# Substitutions in a minibinder against a DUF86 domain-containing protein

The target is a DUF86 domain-containing protein from Bacteroidales.

Target sequence: MREEIRNVGRLEHMLQAINVLLEYRDKYSETDIKNDPILFFGFAKHIEIIGEAAYKLTLEYKAQHKEAPWAPIEKMRHILVHGYYKIDKDSVMQVLKEDIEPLKPIIQKLFDEELEKHKDEI

Starting binder sequence: GAANDAEIARELEELADDIARASSSEPARDLVEFLRAFAEWLEAVSANPGLDPDNVAGAYGIRVRFALREFDALGDEEFKERFRRIVAKR

Predicted starting complex, target first:
């Protein structure tokens, strides 16, 4: 499978995780998310999935699409662990509250374009 | 607005240089790298008028908020306030 085709799947994985985060954010209060360890780690894990998928995009692709905030997105890979510091729940909640929604239209546009470009090979 | 992007990028580089002179800690090195990448990105998007301005604004906001969280790890409120003044120029 060509590396460029794999970028379509990575963008799709990012959108899937984004959509899960936005749907489930609407089902629970911030207090519920912060204080339930299963909910909290479920949200944090999906944030990490976004970062991991972006990290796996080819360097050429990211260089051609600078409109996306690749550096911050890739830092999401480490949202649960940052250096020697323990989990910062406030950082997880801030990303969930403020960064996921504006990310969606950016990644959606990129996914739609890549899917269309490669649709005959998928 | 976007008319100030070159000034913002220059000031982000200067801030990164000042932080690097003030500290060699891991949080400082991470933040310096992030700020330099932010400045480089801002110059690149300023040179490309074909980009969707709403998506550029969204990406700008995401970068600002990630930087502010990195400043919290550094623990230097004067550098953080300087960063805020710089990015508010957009």
């Amino acid at each position: 499978m060509r590396e460029e085709i794999r970028n379509v799947g990575r963008l799709e994985h990012m959108l899937q995780a984004i959509n899960v985060l936005l749907e489930y954010r609407d089902k629970y209060s911030e207090t519920d998310i912060k204080n339930d360890p299963i909910l909290f780690f479920g949200f944090a894990k999906h944030i990490e999935i976004i970062g991991e998928a972006a990290y796996k995009l080819t360097l050429e692709y990211k260089a051609q699409h600078k409109e996306a905030p690749w550096a911050p997105i890739e830092k999401m890979r480490h949202i649960l662990v940052h250096g020697y510091y323990k989990i910062d729940k406030d950082s997880v909640m801030q990303v969930l509250k403020e960064d996921i929604e504006p990310l969606k239209p950016i990644i959606q546009k990129l996914f739609d374009e890549e899917l269309e470009k490669h649709k005959d090979e998928i | 607005g976007a008319a100030n992007d070159a000034e913002i990028a220059r000031e982000l580089e200067e801030l990164a240089d000042d932080i690097a002179r003030a500290s060699s800690s891991e949080p400082a090195r991470d933040l310096v790298e992030f700020l330099r990448a932010f400045a480089e990105w801002l110059e690149a998007v300023s040179a490309n008028p074909g980009l969707d301005p709403d998506n550029v604004a969204g990406a700008y906001g995401i970068r600002v908020r990630f930087a502010l969280r990195e400043f919290d790890a550094l623990g230097d409120e004067e550098f953080k306030e300087r960063f805020r003044r710089i990015v508010a120029k957009r």

All structures and binding outcomes described here come from a structure prediction model, and none has been measured.

1. F34L, in helix 2 of the binder, outperforms the starting design in silico. Leu34 rests against target Pro72 and Lys75, as Phe34 does, so an aromatic ring appears unnecessary for covering the proline and the hydrocarbon part of the lysine. Binder Arg69 also gains a salt bridge to target Glu98. The smaller side chain may let the two proteins settle together more comfortably. This candidate becomes the parent sequence, the best design so far and the basis for further substitutions.

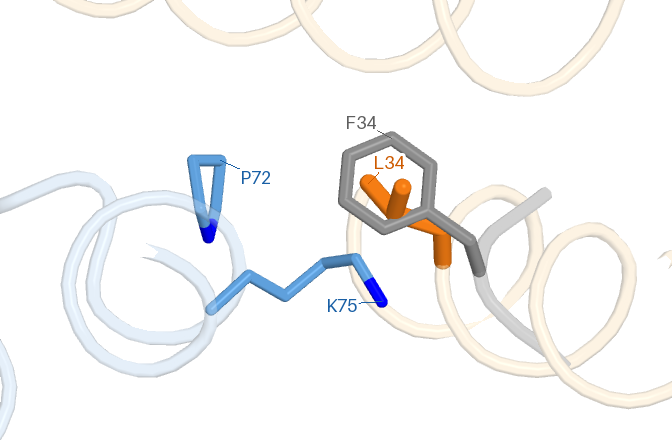
F34L beside target Pro72 and Lys75, with the old side chain in gray, the new one in orange and target residues in blue. Here and below, any dashes link polar atoms that lie close in one sampled model; a bond that most other predictions lack is treated as absent in the text.

2. Predicted binding is improved by D30E+W41F, both in helix 2. Asp30 only grazes target Lys75, whereas Glu30, one methylene longer, forms a salt bridge with it. Phe41 stays against target Glu67 but gives up the hydrogen bonds that Trp41 makes to the backbone of target Lys66 and Glu67. Meanwhile, binder Arg63 gains a hydrogen bond to the backbone of target Ala68. The benefit could come from the longer acid, the smaller ring or both, and the two substitutions enter the parent sequence together.

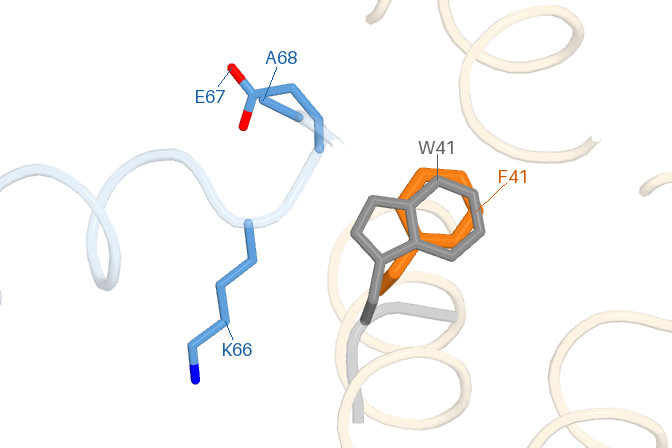
W41F with target Lys66, Glu67 and Ala68.

3. A59L+R65K, in helix 3, underperforms the parent sequence in silico by a wide margin. In the parent, Ala59 sits against target Pro69, while Arg65 forms a hydrogen bond to the backbone of target Glu98 and a salt bridge to target Asp99. The candidate cannot be placed reliably on the target, so its contacts are unknown. Leucine may be too bulky, or lysine may be unable to replace arginine's branched set of hydrogen bond donors. The two effects cannot be separated, and neither substitution is kept.

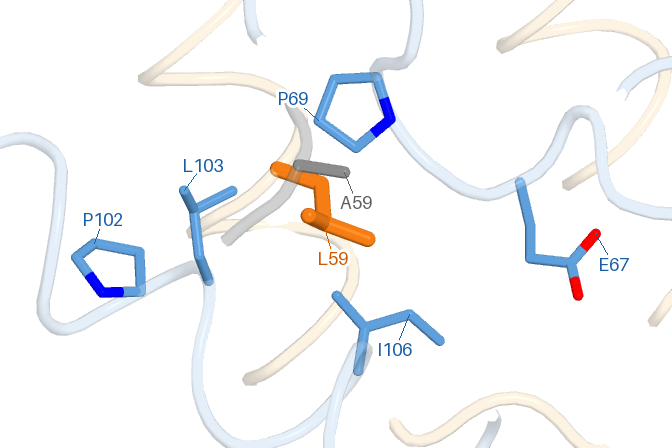
A59L with target Glu67, Pro69, Pro102, Leu103 and Ile106.

4. With A59P, predicted binding is greatly reduced. Pro59 meets target Ile106 in place of Pro69. Binder Leu51 loses its contact with target Glu67, and binder Asn55 leaves target Pro105 and Ile106, although binder Arg63 gains a hydrogen bond to the backbone of target Lys66. Proline lacks the backbone amide hydrogen that holds a helix together, so it plausibly distorts helix 3 and displaces its neighbors. The parent sequence retains Ala59.

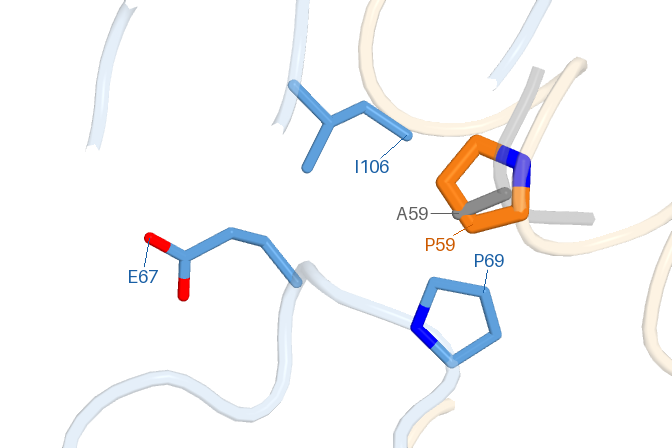
A59P with target Glu67, Pro69 and Ile106.

5. The candidate carrying N55M, early in helix 3, underperforms in silico. Met55 keeps the contacts of Asn55 with target Pro105 and Ile106 and extends to target Lys109, so the contacts alone do not explain the decline. One possibility is that a compact polar residue suits this edge of the interface better than a long, flexible hydrophobic one. The substitution is dropped.

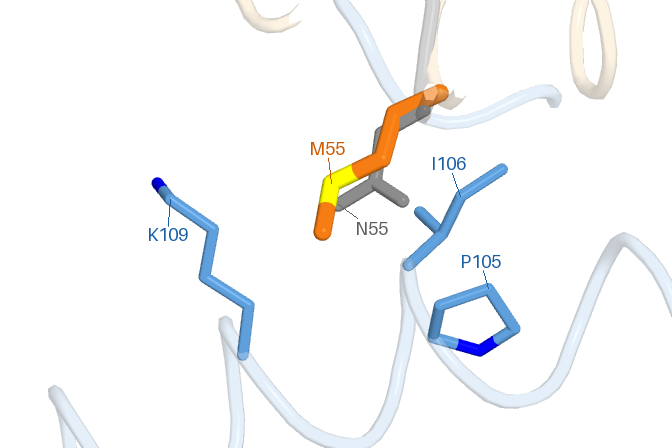
N55M with target Pro105, Ile106 and Lys109.

6. F41Y+L51M, which alters helix 2 and the loop after it, sharply reduces predicted binding. Phe41 and Leu51 both lie against target Glu67 in the parent, but neither replacement holds a stable contact with the target. The binder appears to shift: its Glu30 loses the salt bridge to target Lys75, and its Leu34 leaves target Ala71 and Pro72. Binder Asp54 now pairs with target Lys109, and binder Asn55 forms a hydrogen bond to the backbone of target Pro102, evidently without compensating. Either the added hydroxyl or the more flexible methionine could be responsible, and both are discarded.

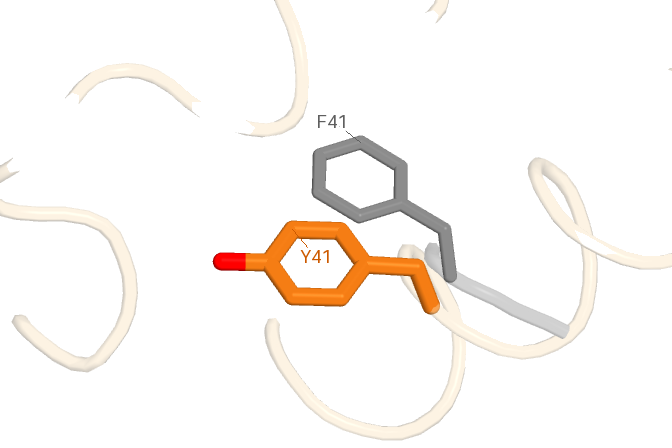
F41Y, with the parent binder superimposed on the candidate's modelled position.

7. A37E, in helix 2, underperforms the parent sequence in silico. Ala37 makes only marginal contact with target Ala71, and Glu37 finds no consistent partner. Binder Leu34 again separates from target Ala71 and Pro72. Target Lys75 exchanges its salt bridge with binder Glu30 for one with binder Glu70, and binder Arg84 pairs with target Glu98. A larger, charged residue probably pushes this part of helix 2 away, at a cost that the new salt bridges do not repay. Ala37 stays.

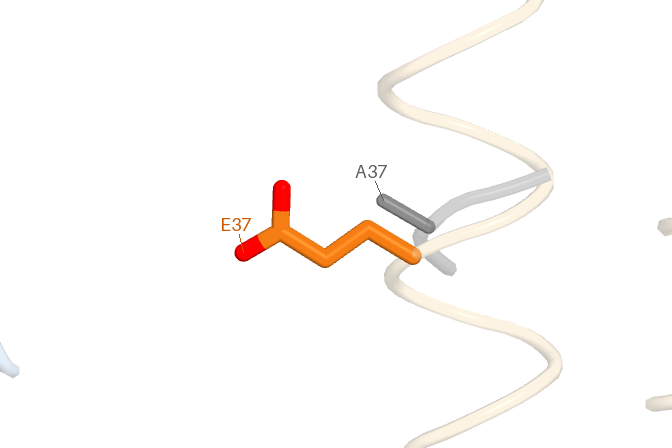
A37E, with the parent binder overlaid on the candidate's modelled position.

8. Predicted binding is much reduced for F41K. The parent's Phe41 lies against target Glu67, which might seem a natural partner for lysine, yet the candidate yields no trustworthy arrangement of the complex. This suggests that position 41 contributes through its broad nonpolar surface, which a complementary charge cannot replace. The parent sequence is unchanged.

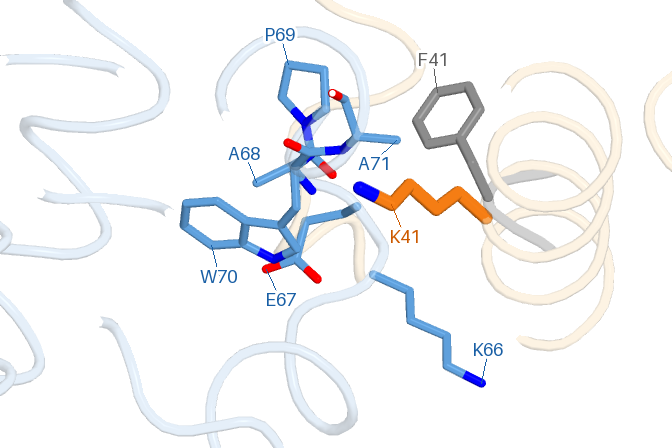
F41K, with the candidate overlaid on the parent's position near target residues Lys66 through Ala71.

9. N55D strongly underperforms in silico. Asp55 touches target Pro105 and Ile106 just as Asn55 does. Elsewhere, binder Ala44 loses contact with target Lys66, binder Arg63 gains a hydrogen bond to that residue's backbone, and binder Glu70 pairs with target Lys75. These changes do not readily account for so large a decline. Because aspartate and asparagine are nearly the same shape, a likely cost is placing a charge against nonpolar residues. Asn55 is retained, having fared better than both a charged and a larger hydrophobic replacement.

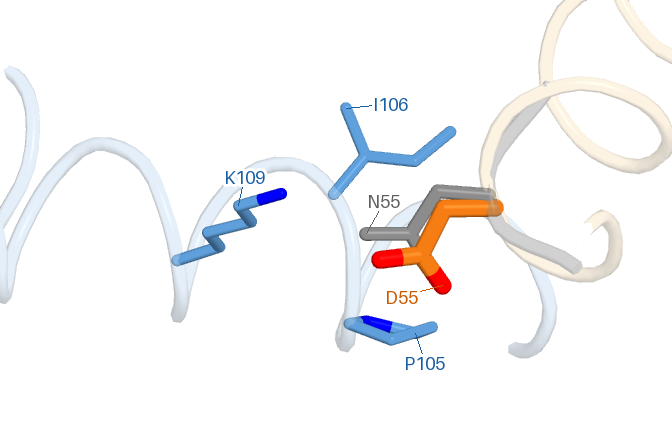
N55D with target Pro105, Ile106 and Lys109.

10. F41I leaves predicted binding greatly reduced. Ile41 lacks the contact of Phe41 with target Glu67 and merely brushes target Lys66, while binder Leu34 loses target Ala71, Pro72 and Lys75. Hydrophobicity alone therefore seems insufficient. Isoleucine is shorter and branches close to the backbone, and it may fail to seat helix 2 as the flat phenyl ring does. Phe41 remains in the parent sequence.

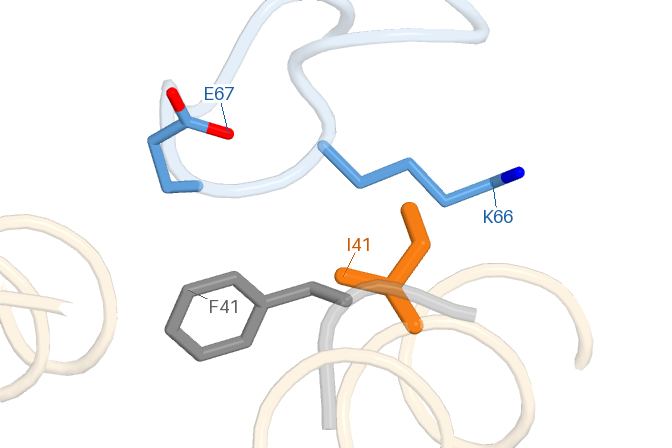
F41I with target Lys66 and Glu67.

11. The F66M candidate, altered in helix 3, underperforms in silico. Phe66 spans target Pro72, Met76, Val95 and Asp99, a largely nonpolar patch formed by two helical stretches. Met66 reaches only target Pro72 and Lys75, and binder Arg69 loses its salt bridge to target Glu98. The narrow methionine chain apparently cannot cover the patch as the ring does, and the substitution is not carried forward.

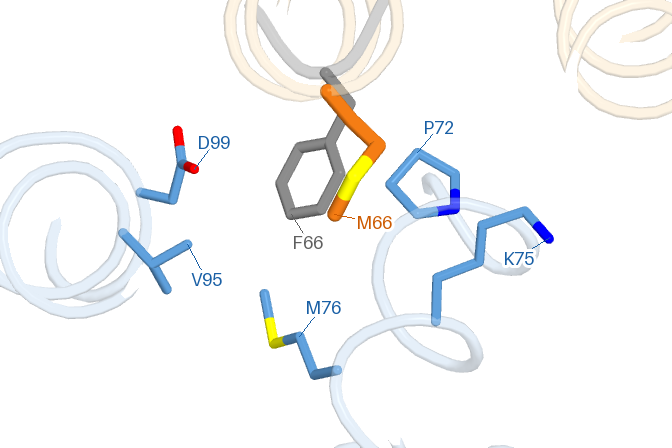
F66M with target Pro72, Lys75, Met76, Val95 and Asp99.

12. E40F, in helix 2, produces a large reduction in predicted binding. Glu40 has only a glancing contact with target Lys66 in the parent, and the candidate has no dependable placement on the target, so contacts offer little explanation. A bulky nonpolar ring may be poorly accommodated beside the lysine-bearing loop, where a flexible polar chain can turn toward water. Glu40 is kept.

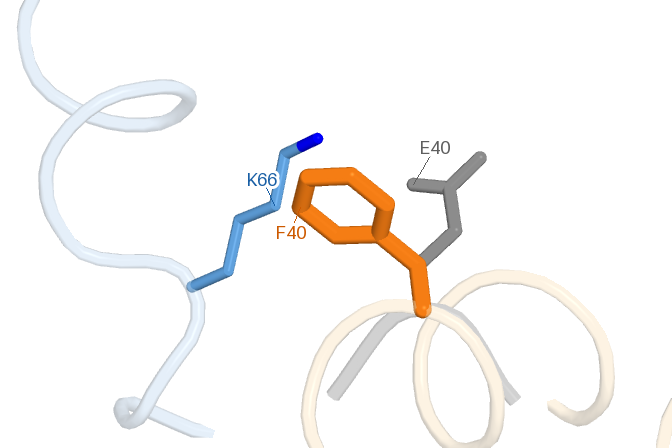
E40F, with the candidate overlaid on the parent's position beside target Lys66.

13. R63Y, in helix 3, outperforms the parent sequence in silico. Tyr63 preserves the contacts of Arg63 with target Pro69 and Pro72 but not its hydrogen bond to the backbone of target Ala68. Aromatic rings often stack favorably on prolines, which may outweigh that loss. Salt bridges also form from binder Glu40 to target Lys66 and from binder Glu70 to target Lys75, while the one from binder Arg69 to target Glu98 disappears. Tyr63 joins the parent sequence.

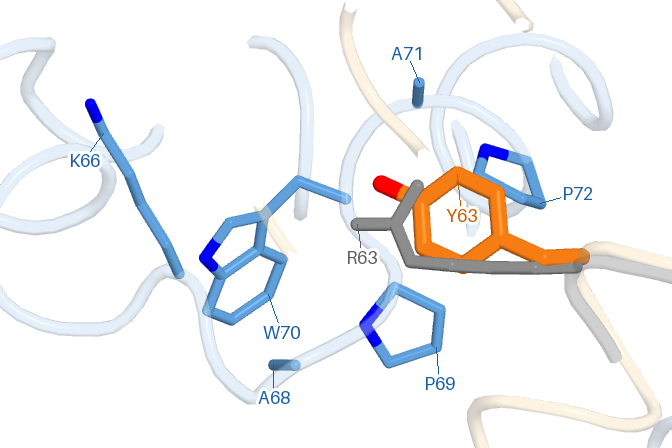
R63Y with nearby target residues, including Ala68, Pro69 and Pro72.

14. Predicted binding is essentially unchanged by E40R. The salt bridge from Glu40 to target Lys66 is lost, and Arg40 only skims that lysine. Tolerance of a charge reversal suggests that this pairing contributes little. Taken with E40F, it implies that a flexible polar side chain matters more here than the sign of its charge. The parent sequence keeps Glu40.

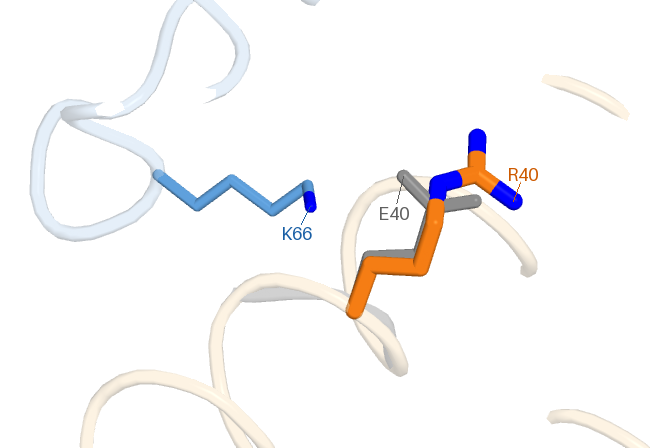
E40R with target Lys66.

15. E70K, in helix 3, performs about level with the parent sequence in silico. Glu70 lies against target Lys75 and forms a salt bridge with it, whereas Lys70 has no lasting target contact. Binder Leu34 loses target Ala71, and binder Arg69 regains its salt bridge to target Glu98. The changes may offset one another, or the original pair may be worth little, as is common for salt bridges exposed to water. The substitution is not adopted.

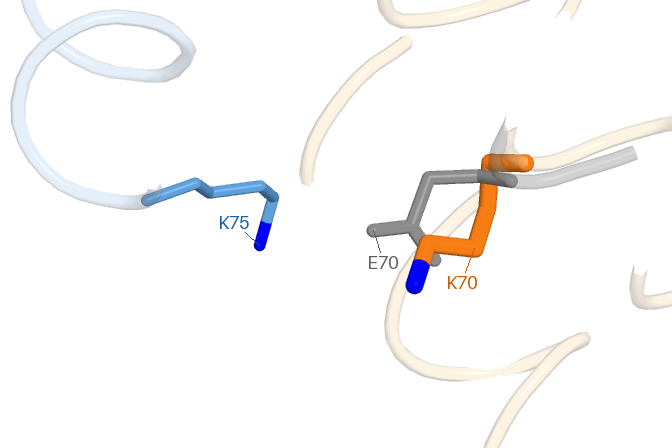
E70K with target Lys75.

16. A44L, in helix 2, makes no clear difference to predicted binding. Ala44 contacts target Lys66, and Leu44 reaches target Glu67 as well. There appears to be room for the larger side chain, but extra nonpolar surface against these charged loop residues brings no evident benefit. Ala44 is retained.

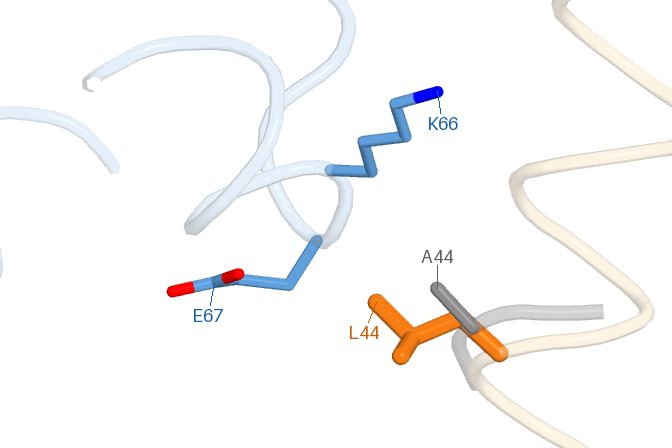
A44L with target Lys66 and Glu67.

The best design overall is candidate 13, which carries D30E+F34L+W41F+R63Y. It far outperforms the starting design in silico, and its interface is predicted with confidence. In the final model, binder Glu26 forms a hydrogen bond to target Tyr84, and target Lys75 pairs with binder Glu70 rather than Glu30.

Final binder sequence: GAANDAEIARELEELADDIARASSSEPARELVELLRAFAEFLEAVSANPGLDPDNVAGAYGIYVRFALREFDALGDEEFKERFRRIVAKR

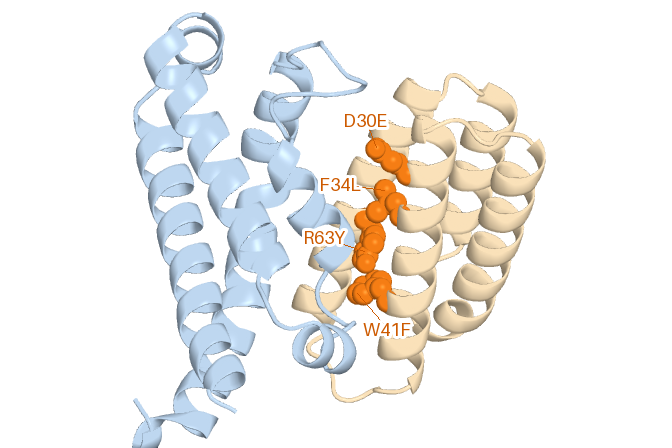
The final complex, with the target in pale blue, the binder in pale orange and the side chains that differ from the starting design as orange spheres.

Against this target, the predictions favor a binder that covers the nonpolar surface around target Pro69 and Pro72 with closely fitting side chains. On binder helix 3, that means tyrosine at position 63 against both prolines and phenylalanine at 66 extending to target Met76 and Val95. Binder Ile62, which is never varied, links the same prolines to target Pro102 and Leu103. Alanine is favored at 59 and neutral, compact asparagine at 55. Binder Arg65 and Arg69 both pair with target Asp99, although no candidate isolates the value of either.

On binder helix 2, the predictions favor leucine over phenylalanine at 34, alanine over glutamate at 37, and phenylalanine at 41 against target Glu67. They tolerate either charge at 40 and 70, and either alanine or leucine at 44.

The predictions disfavor proline at binder position 59, aspartate or methionine at 55, methionine at 66, phenylalanine at 40, and lysine or isoleucine at 41, as well as the pairs A59L+R65K and F41Y+L51M. Overall, they favor preserving the nonpolar fit of both helices over adding salt bridges around it.